Varying an antibody Fv against a DUF2969 family protein

The antibody covers a patch of its target, a DUF2969 family protein, where a strand lies beside a helix. The strand carries positively charged lysine and arginine side chains, while the helix and the short tail after it mix nonpolar and polar groups.

Target sequence: MSKKNKAVEVDIIETDRHKGDQVDLEVKVKKKTIGQIQKKPGQNQVSALMSSGKKRQVKSVDEAIQAIIAEYNLHDL

Starting Fv: VH: QVQLVQSGAEVKKPGASVKVSCKASGYTFLNYAINWVRQAPGQGLEWMGEIIMNADGTYYDEKFQGRVTMTRDTSISTAYMELSRLRSDDTAVYYCARNNYTEGGSFAYWGQGTTVTVSS VL: DIQMTQSPSFLSASVGDRVTITCRASQSVNDFLAWYQQKPEKAPKRLIYKASNLDSGVPSRFSGSGSGTEFTLTISSLQPEDFATYYCQQLYGDPSTFGQGTKLEIK

Modelled complex:
């Protein structure tokens, strides 16, 4: 049994809106955006936009990345 | 055919914990997430959370954060939901359901439900 | 959290009537909305997914429409077996949320 997502190579790209306390990232596989990560200044939660178009609120950028990858892998199975 | 079979009814005292199982068959267990939904007597449906089978992904409604744990045992295609520090208002029927991401994440398949009664 | 408000909460209608149930979201959920039917002591049964897609095996008298914040479930000609409680569910954001339900009674 494996606890890890299917191995997929991803790139995490800062957008022009990623400045200071504002988080704004794209998650890409082979140049295709599979999700976006945003955190507004003053907020505790991080928003993950999935490849399906669903949004999840998580507590960290790392959790957002994992959520996006996990859902992407479900779509590819 | 897809089937979700849940464990039997439980009677618990306040302060105890309950762990409900949901055994899946008829599909590749790792390919789909399991959601947990409860329904108090005479009340509506309340989403509790989701567990991703092929990753370490669990997502809980904040009202249950700290009291709920969702796990799985992939060797027997079974998902679990454990709710701790039970109160009388946790009396409900607990359902597992499989979401279909290609169908908007909605739940085509449901377990039969597990009645949990919390009483003094 | 995205609140889902159903109306009406209770509806009494006759066999053959056209019935409309609405569901309003507190913010846009795009088309990530499903409709379920639940009979007493049974698990919910999905009727509609992605706002307007009829699930396999569901009678064609059921239909769904809407997007964004306002959604409608319609039963074009009510049958005795349609006595049940109906729920909408948004699947756009966490936590996923259900409407409070519409109990449909047949006169």
């Amino acid at each position: 049994m494996s606890k890890k997502n299917k191995a997929v190579e991803v790139d995490i790209i800062e957008t022009d809106r990623h400045k200071g306390d504002q988080v704004d990232l794209e998650v890409k596989v082979k140049k295709k955006t599979i999700g976006q990560i945003q955190k507004k200044p003053g907020q505790n939660q991080v928003s993950a936009l999935m490849s399906s178009g669903k949004k999840r609120q998580v507590k960290s950028v790392d959790e957002a990345i994992q959520a996006i990858i996990a859902e992407y892998n479900l779509h590819d199975l | 055919q897809v089937q979700l079979v849940q464990s039997g009814a439980e009677v618990k005292k306040p302060g105890a914990s309950v762990k409900v199982s949901c055994k899946a068959s008829g599909y590749t267990f790792l390919n789909y997430a399991i959601n947990w939904v409860r329904q108090a007597p005479g009340q509506g449906l309340e989403w509790m959370g989701e567990i991703i089978m092929n990753a370490d992904g669990t997502y809980y409604d904040e009202k249950f954060q700290g009291r709920v744990t969702m796990t799985r045992d992939t060797s027997i295609s079974t998902a679990y939901m454990e709710l701790s520090r039970l109160r009388s208002d946790d009396t409900a029927v607990y359902y597992c359901a499989r979401n279909n991401y290609t169908e908007g994440g909605s739940f085509a398949y449901w377990g039969q439900g597990t009645t949990v009664t919390v009483s003094s | 959290d995205i609140q889902m408000t159903q109306s009406p909460s209770f509806l009494s209608a006759s066999v053959g009537d056209r019935v409309t149930i609405t569901c309003r979201a507190s913010q846009s959920v795009n088309d990530f909305l499903a409709w379920y039917q639940q009979k007493p002591e049974k698990a919910p049964k999905r009727l509609i997914y992605k706002a307007s897609n009829l699930d396999s095996g569901v009678p064609s008298r059921f239909s769904g429409s809407g997007s964004g914040t306002e959604f409608t479930l319609t039963i074009s000609s009510l049958q005795p077996e349609d006595f049940a409680t109906y729920y909408c569910q948004q699947l756009y954001g966490d936590p996923s949320t259900f409407g409070q339900g519409t109990k449909l009674e047949i006169k």

Every structure and binding effect described here is computed rather than measured. Residues are numbered sequentially along each chain, without an antibody numbering scheme.

In the starting model, heavy-chain E50 forms a salt bridge with target R56 on the strand, and heavy-chain Y59 lies against the same arginine. Light-chain D94 pairs with target K54 and R56, light-chain Y92 meets target K55, and light-chain F32 covers target S52 and G53. On the helix side, heavy-chain Y101 rests against target E71, L74 and H75. Near the target's ends, heavy-chain N31 touches target L77 and heavy-chain D56 touches target K3. Each variant makes one edit to the parent, meaning the best design so far, and is compared with it.

1. Light-chain G93L, computed against the parent, is flat for binding. The glycine in CDR-L3 only grazes target K55, whereas leucine reaches far enough to lie against it. The hydrocarbon stem of a lysine is a reasonable partner for a nonpolar side chain, but the added contact brings no clear predicted gain. The parent keeps its glycine.

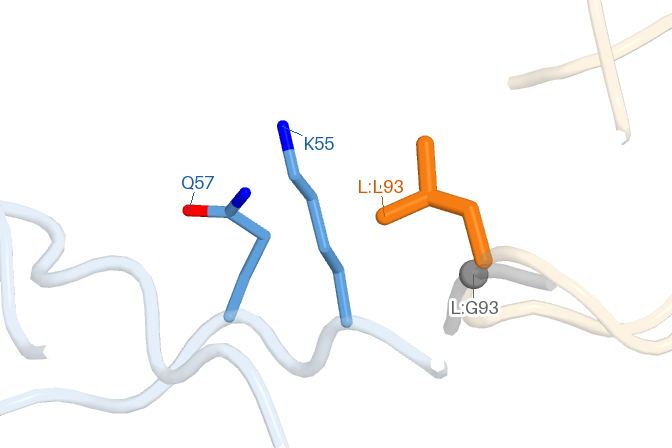
Light-chain G93L beside target K55 and Q57, with the old side chain in gray, the new one in orange and target residues in blue. Only one of the repeated predictions is pictured each time, with dashes for its possible hydrogen bonds; the description keeps to bonds found in a majority of the models.

2. Heavy-chain D56E is predicted to be a wash. The aspartate in CDR-H2 touches target K3, while glutamate, with the same charge on a longer arm, finds no lasting partner. Losing the contact at no evident cost suggests that it contributes little, and the parent is unchanged.

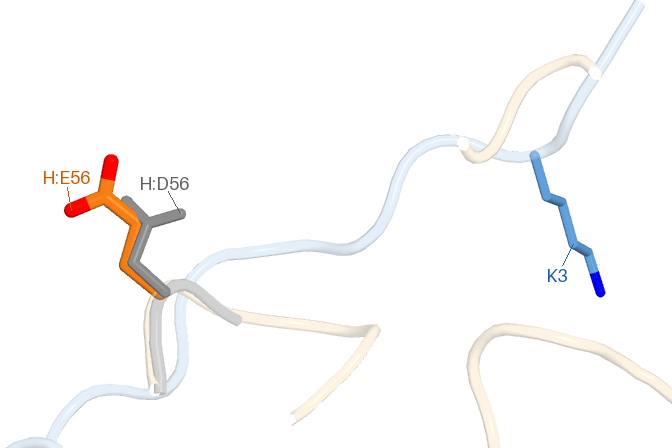
Heavy-chain D56E shown with target K3.

3. Should heavy-chain A55H be adopted, the target is expected to be held about as tightly. Alanine in CDR-H2 just brushes target A70 on the helix, and the larger histidine settles against it. There appears to be room for a ring here, but little reward for supplying one. The edit is not kept.

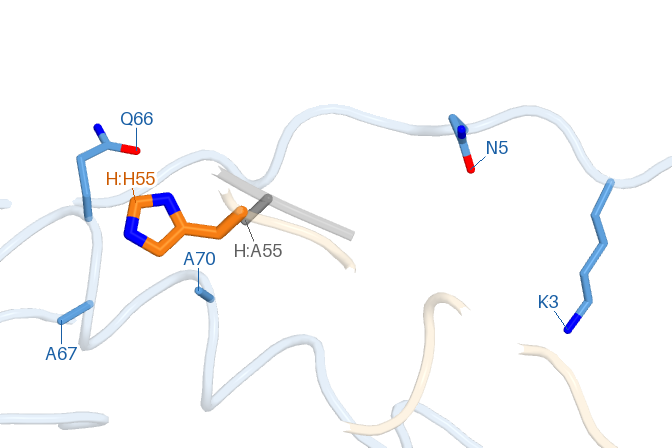
Heavy-chain A55H shown with target K3, N5, Q66, A67 and A70.

4. Heavy-chain N31M computes as negative for binding relative to the parent. Asparagine in CDR-H1 rests against target L77, and with methionine the complex can no longer be modelled reliably. A nonpolar side chain might seem a natural match for leucine, so the known contact does not explain the result. Asparagine stays.

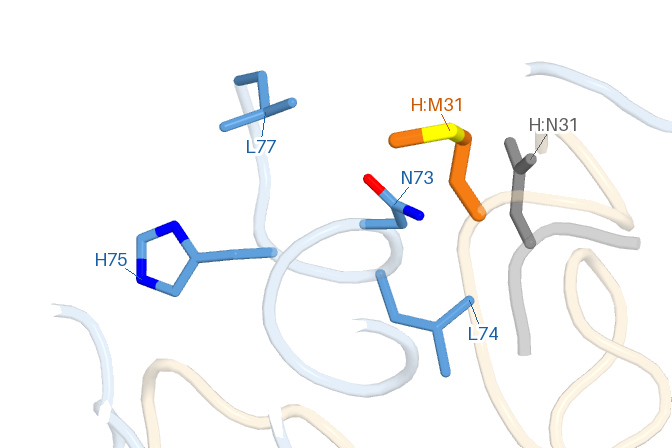
Heavy-chain N31M shown with target N73, L74, H75 and L77.

5. Heavy-chain D56G is likely neutral, according to the prediction. Glycine removes this CDR-H2 side chain altogether, along with its charge and its contact with target K3. Together with the glutamate variant, this suggests that the interface depends on neither. The parent carries on unchanged.

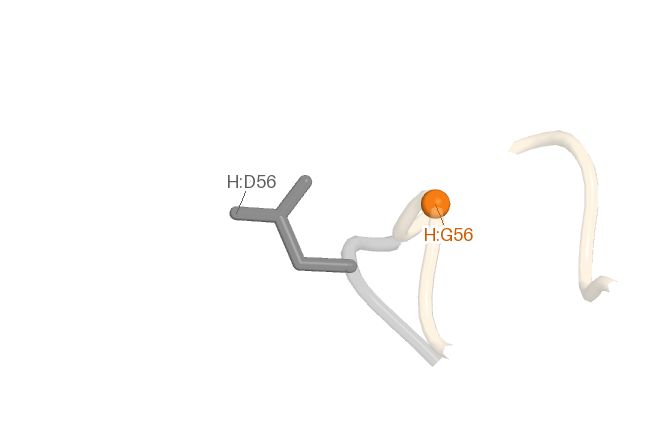
Heavy-chain D56G, with the old binder laid onto the new pose and no target residue near enough to draw.

6. With light-chain Y92E, the target is predicted to be held more weakly. The CDR-L3 tyrosine lies along target K55, and their backbones share a hydrogen bond. The glutamate variant yields no dependable arrangement of the complex. Although an acid could in principle pair with lysine, the ring probably matters more, covering the lysine's stem and helping to keep the backbones aligned. Tyrosine is retained.

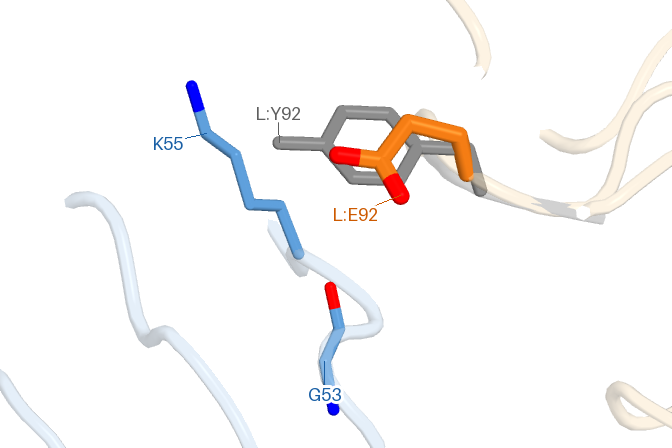
Light-chain Y92E laid onto the parent's pose, with target G53 and K55.

7. Computed against the parent, heavy-chain E50P is unfavorable for binding. Glutamate in CDR-H2 makes a salt bridge with target R56, and the proline variant cannot be placed on the target with confidence. Proline removes the charge and also constrains the backbone, so either the lost ion pair or a distorted local structure could be responsible. The edit is dropped.

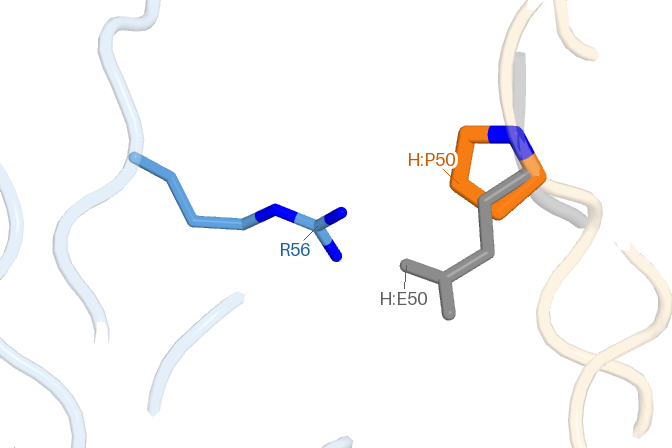
Heavy-chain E50P laid onto the parent's pose, with target R56.

8. Light-chain L91D is a predicted setback. Leucine in CDR-L3 makes only glancing contact with target K54, and with aspartate the binding geometry becomes uncertain. So slight a contact hardly explains the loss, though the leucine may support the antibody's own loops. A nearby lysine is evidently not enough to make an acid useful, and leucine stays.

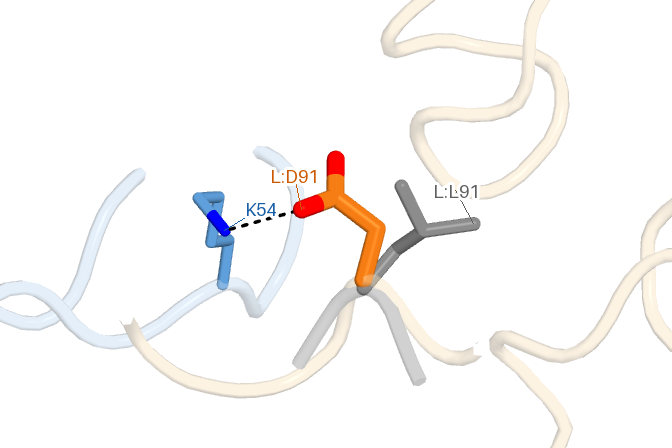
Light-chain L91D shown with target K54.

9. Should heavy-chain N54L be adopted, a weaker hold on the target is expected. This CDR-H2 asparagine skims target K4, N5, A70, N73, L74 and L77, while the leucine variant gives no trustworthy model of the complex. With neighbors so close, a bulkier nonpolar group may not fit, or the loop may need the backbone shapes that asparagine readily adopts. The parent stands.

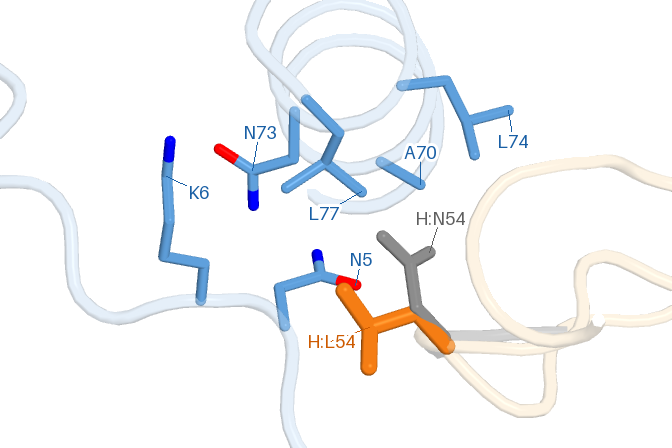
Heavy-chain N54L laid onto the parent's pose, with target N5, K6, A70, N73, L74 and L77.

10. Light-chain F32L, computed against the parent, is strongly positive for binding. Phenylalanine in CDR-L1 covers target S52 and G53, whereas leucine rests on G53 alone. A glycine leaves the target's backbone exposed, and a smaller nonpolar side chain may sit against it more comfortably than a rigid ring. That is an inference, since the contacts alone do not explain so large a gain. This variant becomes the parent.

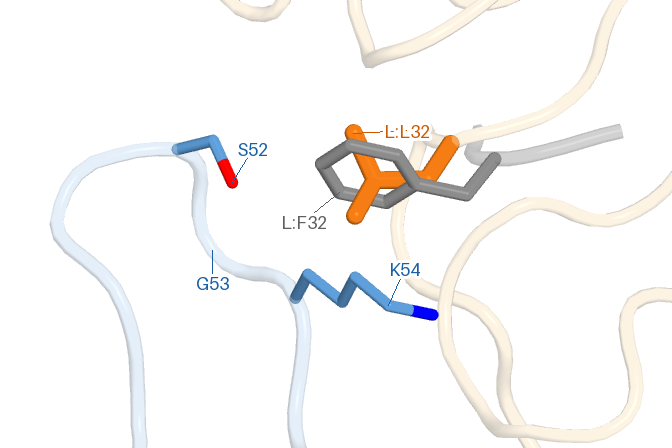
Light-chain F32L shown with target S52, G53 and K54.

11. Heavy-chain G57L is predicted to be an improvement. Glycine in CDR-H2 has no stable contact with the target, but leucine reaches target Q66 on the helix. Meanwhile, heavy-chain N54 loses the packing it has against target L74 in the current parent. The newly covered helix surface plausibly outweighs that loss. The edit is carried forward alongside light-chain F32L in a new parent.

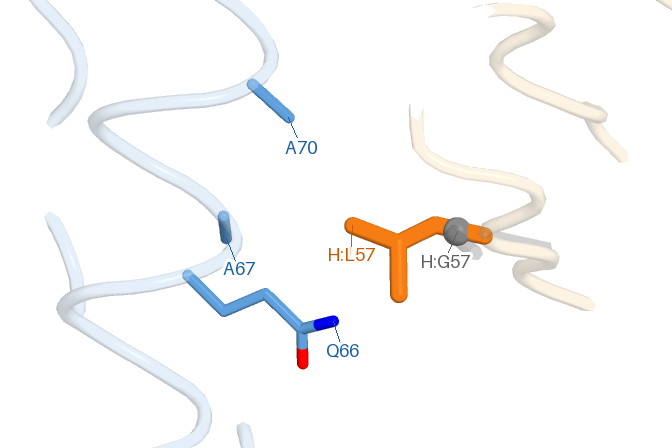
Heavy-chain G57L shown with target Q66, A67 and A70.

12. With heavy-chain T102K, the modelled hold on the target is about as tight as before. Threonine in CDR-H3 scarcely reaches target H75, and lysine makes no persistent contact. The long, charged side chain may simply extend into solvent, where it would neither help nor interfere. The edit is not kept.

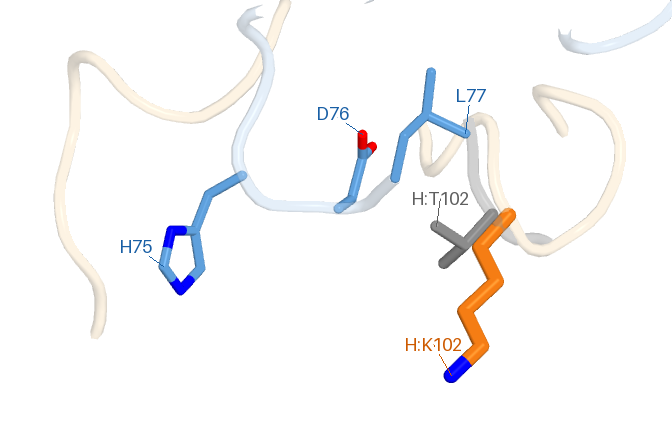
Heavy-chain T102K shown with target H75, D76 and L77.

13. Light-chain G93Y computes as level with the parent for binding. The CDR-L3 glycine lightly touches target K54 and K55, and tyrosine lies against K55. Elsewhere, heavy-chain Y101 gains a hydrogen bond to target R56, and light-chain L32 gains contact with target K54. As with leucine at light-chain position 93, extra contact does not amount to a better prediction, so glycine remains.

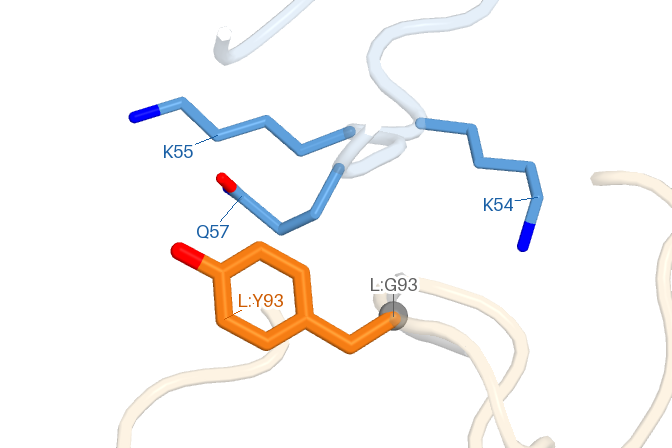
Light-chain G93Y shown with target K54, K55 and Q57.

14. Light-chain Y92F is expected to make little difference. Phenylalanine preserves the packing and the backbone hydrogen bond between CDR-L3 and target K55, but gives up a further hydrogen bond that tyrosine makes to this lysine in the current parent. Set beside the glutamate variant, this suggests that the ring matters and the hydroxyl is dispensable. The parent keeps tyrosine.

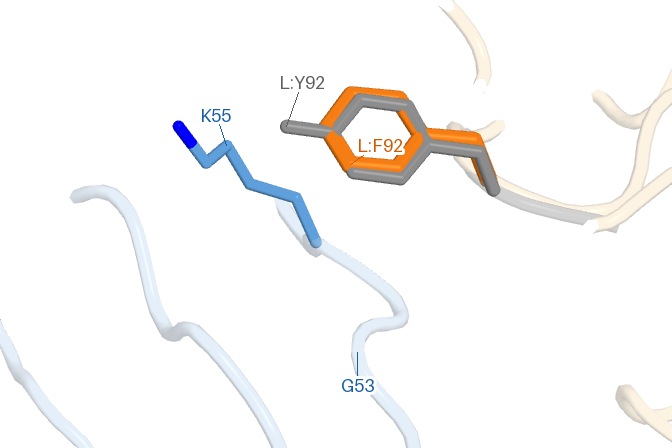
Light-chain Y92F shown with target G53 and K55.

15. Should heavy-chain Y59Q be adopted, the target is predicted to be held far more weakly. The CDR-H2 tyrosine lies against target R56. Glutamine instead makes a hydrogen bond to the backbone of target Q57, and heavy-chain L57 gains contact with target A67. An aromatic ring offers arginine a broad face and the possibility of cation–π attraction, which the new contacts apparently cannot replace. The edit is rejected.

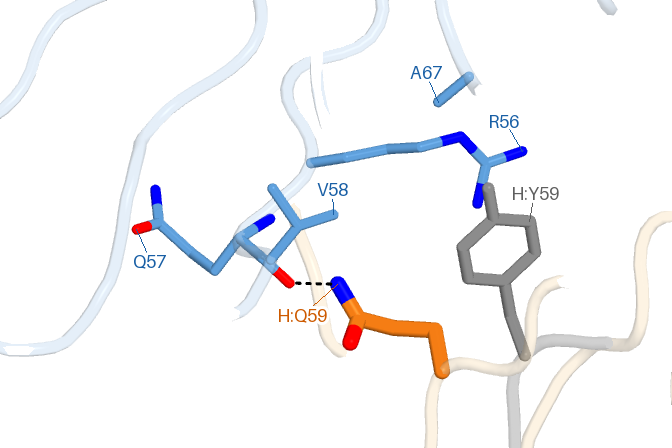
Heavy-chain Y59Q shown with target R56, Q57, V58 and A67.

16. Computed against the parent, light-chain L32N is negative for binding. Leucine in CDR-L1 sits against target G53, whereas asparagine makes a hydrogen bond to the backbone of target S52. Heavy-chain N31 and N100 also gain hydrogen bonds to target H75 and D76, respectively, and heavy-chain Y32 meets target H75. Polar groups must shed water to form such bonds, which may be why these fail to make up for the nonpolar contact. Leucine stays.

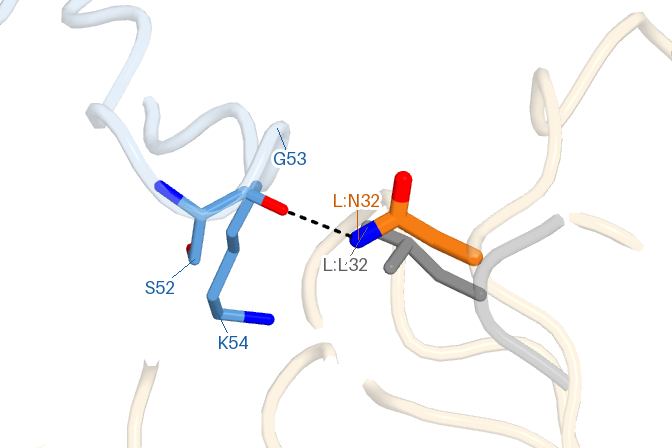
Light-chain L32N shown with target S52, G53 and K54.

17. Light-chain D94T is likely a setback, by the computed comparison. Aspartate in CDR-L3 forms salt bridges with target K54 and R56, which threonine trades for hydrogen bonds to target R56 and the backbone of target K55. Heavy-chain I52 and L57 gain packing against target E71 and A67, respectively, and heavy-chain N54 gains a hydrogen bond to the backbone of target A70. The negative charge seems to be worth more than these additions, and aspartate is retained.

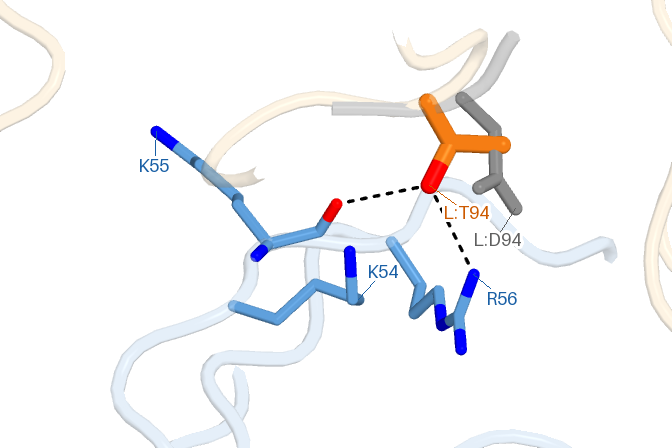
Light-chain D94T shown with target K54, K55 and R56.

The best design of the series carries light-chain F32L and heavy-chain G57L. It is predicted to bind far better than the starting Fv, although confidence in its modelled interface is only moderate.

Final Fv: VH: QVQLVQSGAEVKKPGASVKVSCKASGYTFLNYAINWVRQAPGQGLEWMGEIIMNADLTYYDEKFQGRVTMTRDTSISTAYMELSRLRSDDTAVYYCARNNYTEGGSFAYWGQGTTVTVSS VL: DIQMTQSPSFLSASVGDRVTITCRASQSVNDLLAWYQQKPEKAPKRLIYKASNLDSGVPSRFSGSGSGTEFTLTISSLQPEDFATYYCQQLYGDPSTFGQGTKLEIK

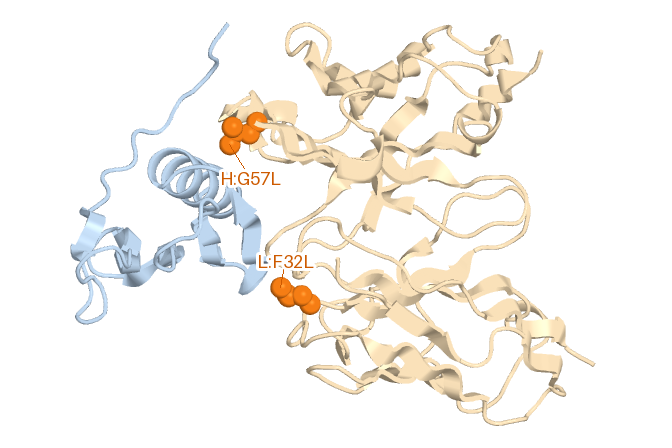
The whole final complex, with the target in pale blue, the binder in pale orange and the side chains that differ from the start as orange spheres.

Against this target, the predictions favor a binder that meets the basic strand with well-placed acids and aromatic rings. The acids belong at heavy-chain position 50, facing target R56, and light-chain position 94, facing target K54 and R56. The rings belong at heavy-chain position 59, where tyrosine lies against target R56, and light-chain position 92, where tyrosine or phenylalanine lies along target K55. Opposite target G53, light-chain position 32 does better with leucine than with either the larger phenylalanine or the polar asparagine.

Along the helix, the predictions favor leucine over glycine at heavy-chain position 57, against target Q66. Heavy-chain I52 and Y101 cover the surface around target L74 in the final model, though no variant tests them. The edits tried at heavy-chain positions 55, 56 and 102 and light-chain position 93 are tolerated without clear benefit.

The predictions disfavor exchanging the salt bridges or the packing along the strand for hydrogen bonds, even when other contacts appear. They also argue against acids at light-chain positions 91 and 92, despite the nearby target lysines, and against replacing heavy-chain N31 with methionine or heavy-chain N54 with leucine.